The target is the endoribonuclease YbeY from Clostridia.

Target sequence: MKGRAMRAIVTMENQEFESLIRQAVEATLQAEGMERDCEVEVSFASLSEIRRINREQRGVDRPTDVLSFPMEESPEDAPPDPSTGAVFLGSMVLCPEKARAQALEYGHSLEREIGFLTVHSVLHLLGYDHETGEEEEAEMFQKQEAVLRKMGLTR

Starting binder sequence: MTLAERAQEFLRGLRASLPRERFFLFAFARRMVKALVHAYEQAGSEEEADRAMEAIYERFPRRLSLLGAEDIVEEIRRFFAEALR

This is the structural model for those sequences.
């Protein structure tokens, strides 16, 4: 008998990729075995806006594709939303213009690039990327590719 | 209007006032406001509410302060001070 699926609560503006981003967030959380409902905020930024955020928050004065801002270092430490019971994982900021440029450069669809950046960001919100090594990078990449494959977003 | 309803109106105004490069802060502010409303609604006395809300003010601003959002925390404090007058 199947257990109740966790629900991903994604807060974002109406955007061209809203449905894709919701699916990517949910698929990542399911693949990571999250049993509690989870909340993620998604914001969109121009190149100049994300450059400013990157400079102010990371000390890096250049545009980037996505920024992730976890609520806590670990999701277990975040108190649940008293009205929904969901764990707030944090915010991500996506730059669609940078994603378009990267999709062209890498030779795959914009949909795949948006999906990849979303999955990548959710893994960061869950606390991955605290260690930087070839093995850890490869593991994270394999997780990302597995989610994208399940969503039908292959190269 | 209930405190929860006034808080929702406050949050709509806060969201509308943020420049786009600060939108990522809104969810953190919303979560703090929801926690404060809940603490007030669950309290059995004004003294209990004051203690519970102050504990939230001590916990939540740590993250928002790291993100450079002390102004937003102060706006939240002002809202509750006025709404609960």
């Amino acid at each position: 008998m199947k257990g109740r699926a966790m629900r991903a609560i994604v807060t974002m503006e109406n955007q061209e990729f809203e449905s894709l981003i919701r699916q990517a967030v949910e698929a990542t959380l399911q693949a990571e075995g999250m049993e509690r409902d989870c909340e993620v905020e998604v914001s969109f930024a121009s190149l100049s806006e994300i450059r400013r955020i990157n400079r102010e928050q990371r000390g890096v004065d250049r545009p980037t594709d996505v920024l992730s801002f976890p609520m806590e270092e670990s999701p277990e430490d975040a108190p649940p939303d008293p009205s929904t019971g969901a764990v707030f994982l944090g915010s991500m900021v996506l730059c669609p213009e940078k994603a378009r440029a990267q999709a062209l450069e890498y030779g795959h669809s914009l949909e795949r690039e948006i999906g990849f950046l979303t999955v990548h960001s959710v893994l960061h919100l869950l606390g991955y990327d605290h260690e930087t090594g070839e093995e850890e990078e490869a593991e994270m990449f394999q997780k990302q590719e597995a989610v994208l494959r399940k969503m039908g977003l292959t190269r | 209007m209930t405190l929860a309803e006034r808080a929702q109106e406050f949050l709509r105004g806060l969201r509308a006032s943020l420049p786009r490069e600060r939108f990522f802060l809104f969810a953190f502010a919303r979560r703090m406001v929801k926690a404060l409303v809940h603490a007030y609604e669950q309290a059995g006395s004004e003294e209990e509410a004051d203690r519970a809300m102050e504990a939230i003010y001590e916990r939540f601003p740590r993250r928002l302060s790291l993100l450079g959002a002390e102004d937003i925390v102060e706006e939240i404090r002002r809202f509750f001070a006025e709404a609960l007058r």

All structures and binding changes described here are computational predictions, not measurements.

## Variant 1: R59L

R59L leaves predicted binding essentially unchanged. In the starting binder, which is the first parent, R59 on helix 3 forms a salt bridge with target E72 and a hydrogen bond to the backbone of target D77. Leucine makes no lasting contact, so these polar interactions appear to contribute little. The parent keeps R59.

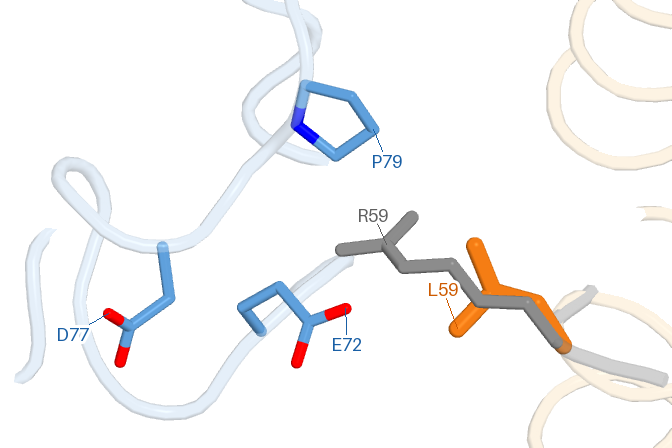
R59L near target E72, D77 and P79, with the old side chain in gray, the new one in orange and target residues in blue. Throughout, dashed lines are the polar contacts of just the one model drawn; the text goes by what most predictions agree on, which may be fewer bonds.

## Variant 2: F28I/H38L

F28I/H38L is strongly disfavored by the calculation and is dropped. On the parent's helix 2, F28 nestles among target F69, P70, M71 and F88, while H38 rests against target P82. The variant cannot be placed reliably on the target, so its contacts are unknown. A smaller, branched isoleucine may fill the hydrophobic site poorly, but the two mutations cannot be judged separately.

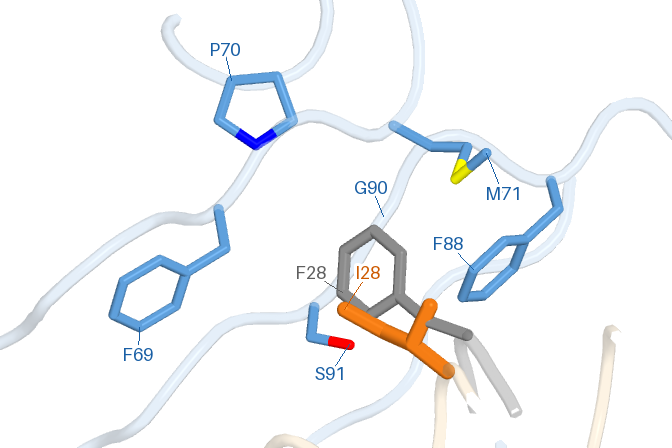
F28I with target F69, P70, M71 and F88.

## Variant 3: L66I

With L66I, predicted binding stays about the same. Leucine at this helix 3 position only grazes target Q57, and so does isoleucine. Moving the branch point of a side chain probably matters little at the fringe of an interface. The parent stays as it is.

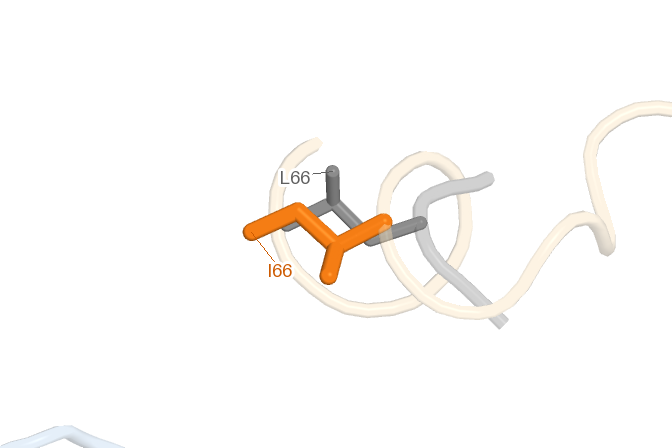
L66I, with no target residue near enough to be drawn.

## Variant 4: A27K/K34Q

A27K/K34Q makes predicted binding much weaker. In the parent's helix 2, A27 lies against target E41 and F88, and K34 forms a salt bridge with target D81 and a hydrogen bond with target S83. The modelled complex of the variant is too uncertain to interpret. A long lysine may not fit where alanine sits, though losing the charge at position 34 could also contribute. Neither mutation is kept.

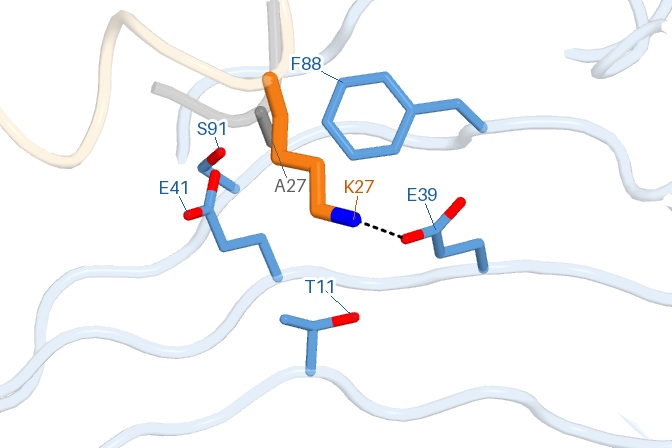
A27K with target T11, E39, E41, F88 and S91.

## Variant 5: K34R

The calculation is indifferent to K34R. Arginine preserves the positive charge, yet it only brushes target D81, P82 and S83, giving up lysine's salt bridge and hydrogen bond. Those particular bonds therefore seem dispensable, perhaps because water competes well for the same groups. K34 stays in the parent.

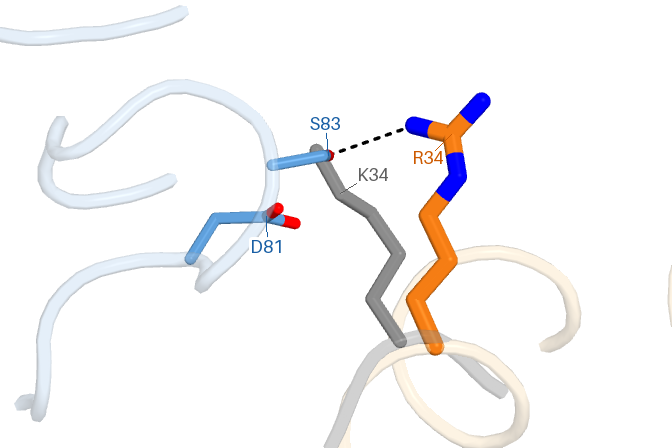
K34R beside target D81 and S83.

## Variant 6: L67Y

L67Y gives stronger predicted binding. On helix 3, binder L67 leans on target F69 and hydrogen bonds through its own backbone to target Q57. Tyrosine keeps both interactions and adds a hydrogen bond to the backbone of target P70. It likely suits the site because its ring preserves the nonpolar contact while its hydroxyl reaches a polar partner.

Elsewhere, binder R63 settles against target E72, binder E21 is no longer close to the like charge of target E49, and binder R31 loses its hydrogen bond to the backbone of target P79. This variant becomes the parent.

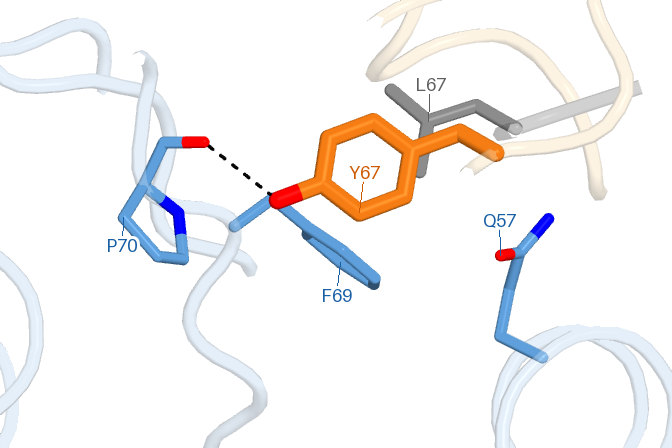
L67Y with target Q57, F69 and P70.

## Variant 7: A27G

A27G is favored by the calculation. Alanine presses against target E41, whereas glycine makes a backbone hydrogen bond to it. Binder R31 also trades a salt bridge with target E39 for hydrogen bonds to the target backbone at P79 and P80.

Glycine usually costs helix stability, but here removing the methyl group may let helix 2 sit closer to the target's strand. Tight space would also fit the result for A27K/K34Q. The new parent carries A27G/L67Y.

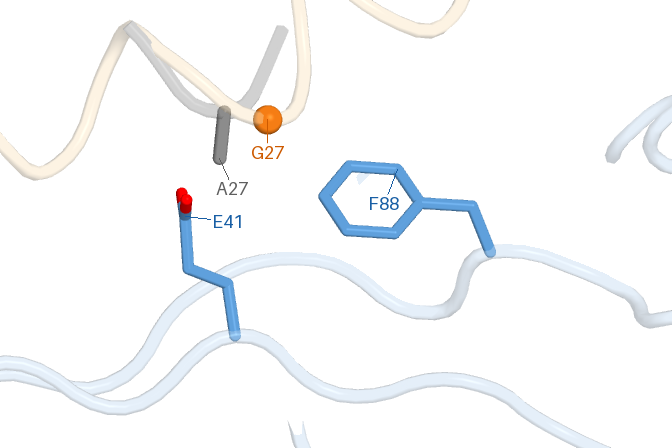
A27G next to target E41 and F88.

## Variant 8: Y67G

Y67G weakens predicted binding. The backbone hydrogen bond to target Q57 survives, as it needs no side chain, but the ring's contact with target F69 and the bond to target P70 disappear. Binder L66 now touches target F69 and binder R63 forms a salt bridge with target E72, apparently without making up the loss. This supports a role for the tyrosine side chain itself, and Y67 is retained.

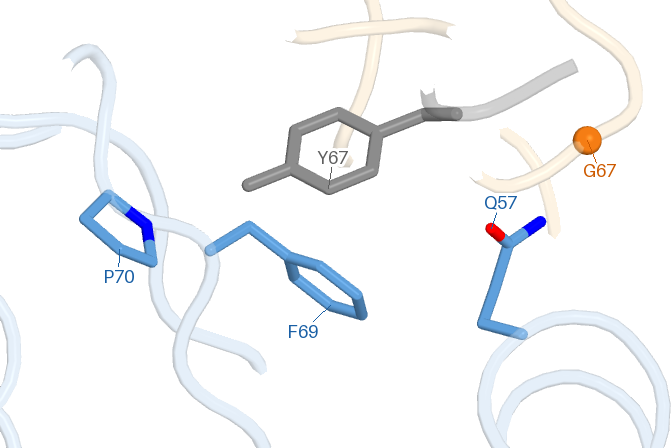
Y67G with target Q57, F69 and P70.

## Variant 9: F24W/R30E

F24W/R30E comes out level with the parent in the calculation. On helix 2, binder F24 contacts target Q57, F69 and V93 and makes a backbone hydrogen bond to target S91. Tryptophan preserves all of this and also reaches target I53. R30E replaces a salt bridge to target E39 with neighboring negative charges, and binder K34 loses contacts with target D81 and S83. The mutations could each be neutral or could offset one another, and neither is carried forward.

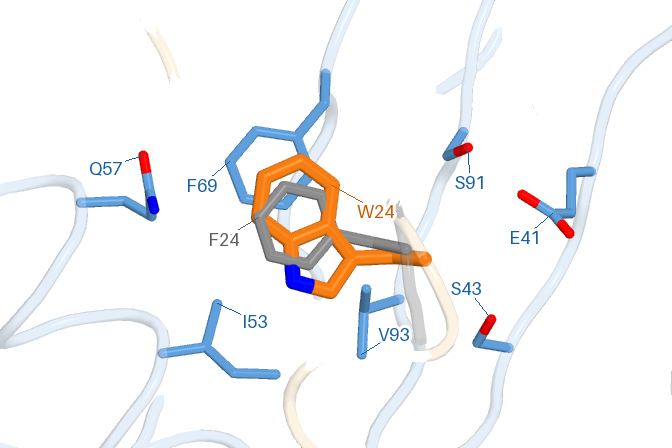
F24W among target I53, Q57, F69, S91 and V93.

## Variant 10: F60R

F60R has no appreciable effect on predicted binding. In this parent, F60 on helix 3 only skims target P79, and arginine finds no stable partner. Nearby contacts shuffle: binder P61 meets target E72, while binder R63 lies against target P70 and moves a hydrogen bond from the backbone of target M71 to that of E72. The parent keeps F60.

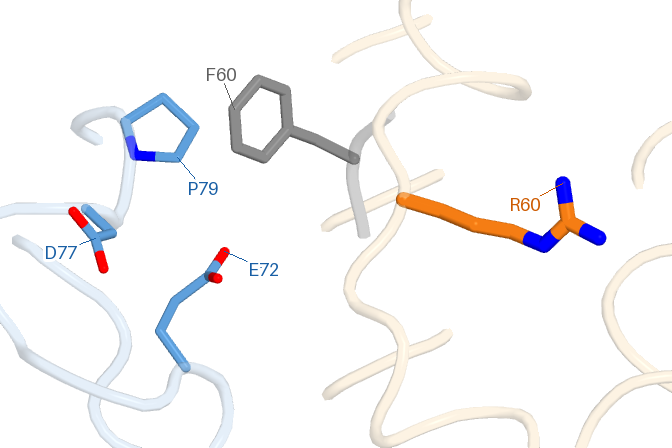
F60R near target E72, D77 and P79.

## Variant 11: F28Y

F28Y is disfavored by the calculation. The ring still sits against target F69, M71 and F88, but its packing with target P70 gives way to hydrogen bonds to the backbone of F69 and P70. One plausible reading is that burying a hydroxyl in this hydrophobic site costs more, in lost water contacts or in fit, than the new bonds return. An added hydrogen bond is not automatically a gain, and F28 stays.

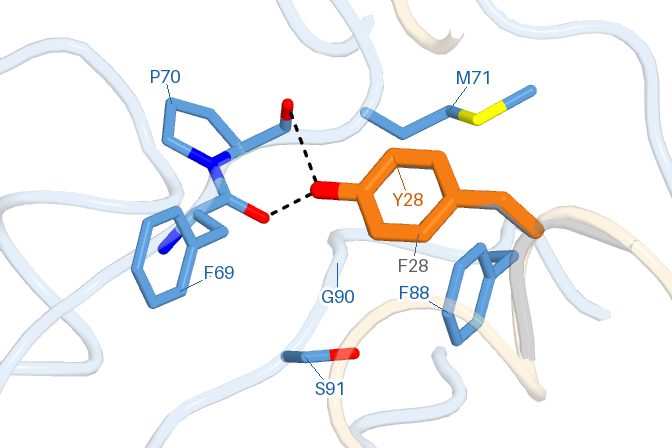
F28Y among target F69, P70, M71 and F88.

## Variant 12: E21D/H38A

For E21D/H38A, predicted binding is much like the parent's. In the binder's loop, the shorter aspartate keeps the salt bridge with target R52 and the contact with target I53, though it lies near the negative charge of target E56. Alanine at binder position 38 still touches target P82, as histidine does. The main contacts thus survive with smaller side chains, but neither mutation is adopted.

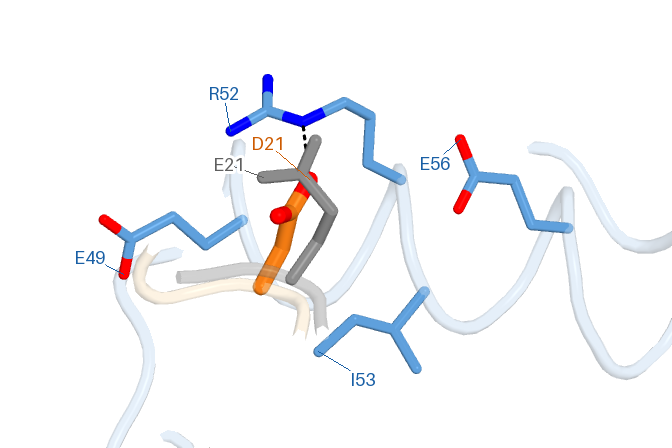
E21D with target E49, R52, I53 and E56.

## Variant 13: F26N/R31F

F26N/R31F is neither favored nor disfavored by the calculation. On helix 2, N26 turns a marginal contact with target E41 into a hydrogen bond. Binder F31 cannot make arginine's bonds to the backbone of target P79 and P80, but it lies against those residues and target M71 while still touching D81 and F88. Nonpolar contact may be standing in for the lost bonds. The parent is unchanged.

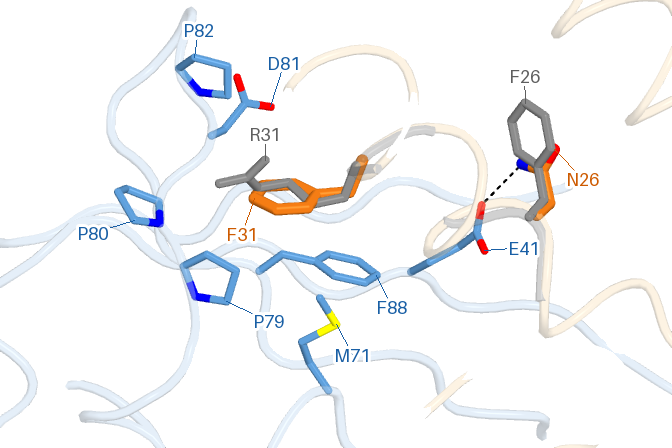
F26N/R31F with target E41, M71, P79, P80, D81 and F88.

## Variant 14: R30E

R30E on its own leaves predicted binding about where it is. The salt bridge with target E39 again becomes a pairing of like charges. This time binder R31 picks up a salt bridge to E39 and releases the backbone of target P80, which may cushion the change. Since F24W/R30E is also neutral, the simpler inference is that the R30 salt bridge adds little. The mutation is not kept.

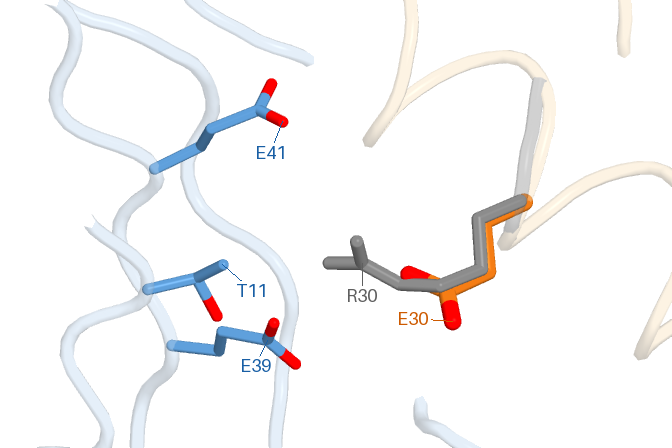
R30E near target T11, E39 and E41.

## Variant 15: F26K/R31M

F26K/R31M makes little difference to predicted binding. Binder K26 forms a salt bridge with target E13, where phenylalanine has only a glancing contact with target E41. Binder M31 stays against target D81 and F88 but lacks arginine's hydrogen bonds to target P79 and P80. The gain and loss may cancel, or both may be small, and the parent stands.

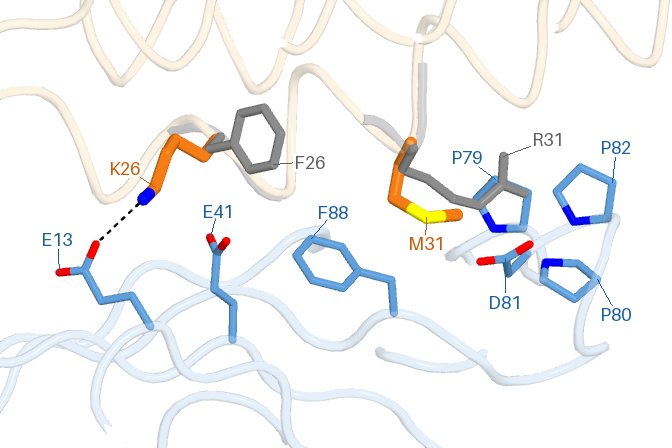
F26K/R31M with target E13, E41, P79, P80, D81 and F88.

## Variant 16: A35D/P61Y

With A35D/P61Y, predicted binding is stronger. Neither A35 on helix 2 nor P61 on helix 3 has a persistent target contact in the parent. In the variant, D35 just reaches target P82 and Y61 still has no regular partner. Elsewhere, binder R59 and R63 gain packing against target P79 and P70, respectively, while binder E21 and K34 lose theirs against target I53 and D81.

These contacts do not explain the result. Replacing a proline could relax helix 3, but neither mutation is tested alone. Both pass into the parent.

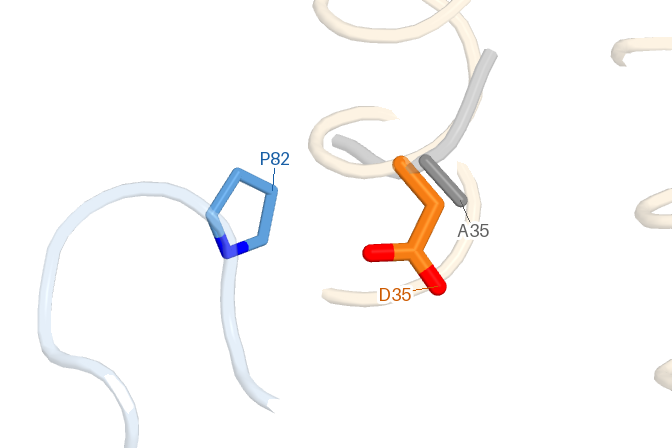
A35D beside target P82.

## Variant 17: E21L

E21L produces no clear shift in predicted binding. The binder's glutamate forms a salt bridge with target R52 but also sits near the like charge of target E56. Leucine removes both the attraction and the repulsion and lies along target E49, R52 and I53, while binder R20 and F24 lose their packing with E49 and I53, respectively. The exchange appears even, and E21 remains.

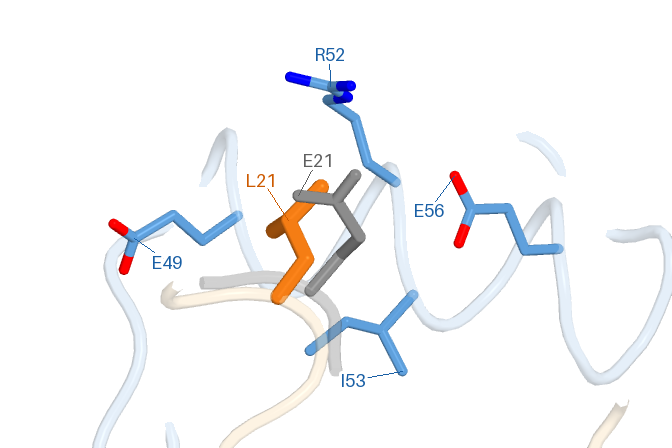
E21L with target E49, R52, I53 and E56.

## The best design and what the predictions favor

The best design is variant 16, which carries A27G/A35D/P61Y/L67Y. Its predicted binding is far stronger than that of the starting binder, and its interface is modelled with confidence.

Final binder sequence: MTLAERAQEFLRGLRASLPRERFFLFGFARRMVKDLVHAYEQAGSEEEADRAMEAIYERFYRRLSLYGAEDIVEEIRRFFAEALR

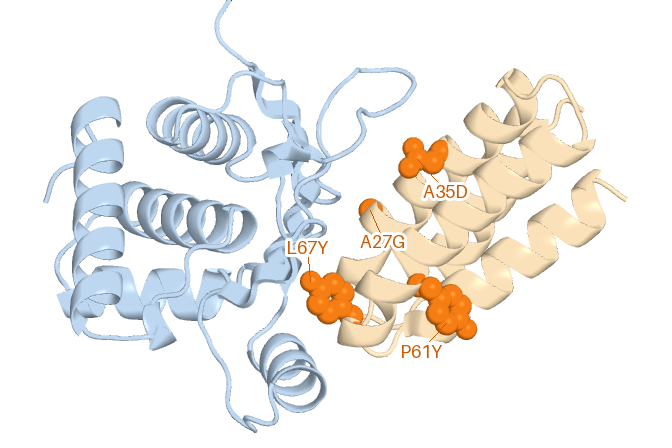
The whole final complex, with the target in pale blue, the binder in pale orange and the side chains that differ from the start as orange spheres.

The predictions favor a binder that covers the hydrophobic surface around target F69 with aromatic rings. Binder F24 spans target I53, Q57, F69 and V93, and tryptophan is tolerated there alongside R30E. Position 28 does best with phenylalanine, set among target F69, P70, M71 and F88. At position 67, tyrosine is preferred to leucine or glycine, probably because it both touches target F69 and bonds to the backbone of target P70. Position 27 favors glycine, whose backbone bonds to target E41. D35 and Y61 are favored as a pair, for reasons that remain unclear.

The surrounding polar contacts look more forgiving. Binder positions 21, 30, 31, 34 and 59 each accept a replacement, alone or in a pair, with little predicted change. Binder R20 forms salt bridges with target E13 and E49 but is never varied, so its importance is untested.

The predictions argue against adding a hydroxyl at binder position 28 or removing the side chain at 67. They weigh most heavily against F28I/H38L and A27K/K34Q, which suggests, without isolating either cause, keeping the ring at 28 and avoiding bulk at 27.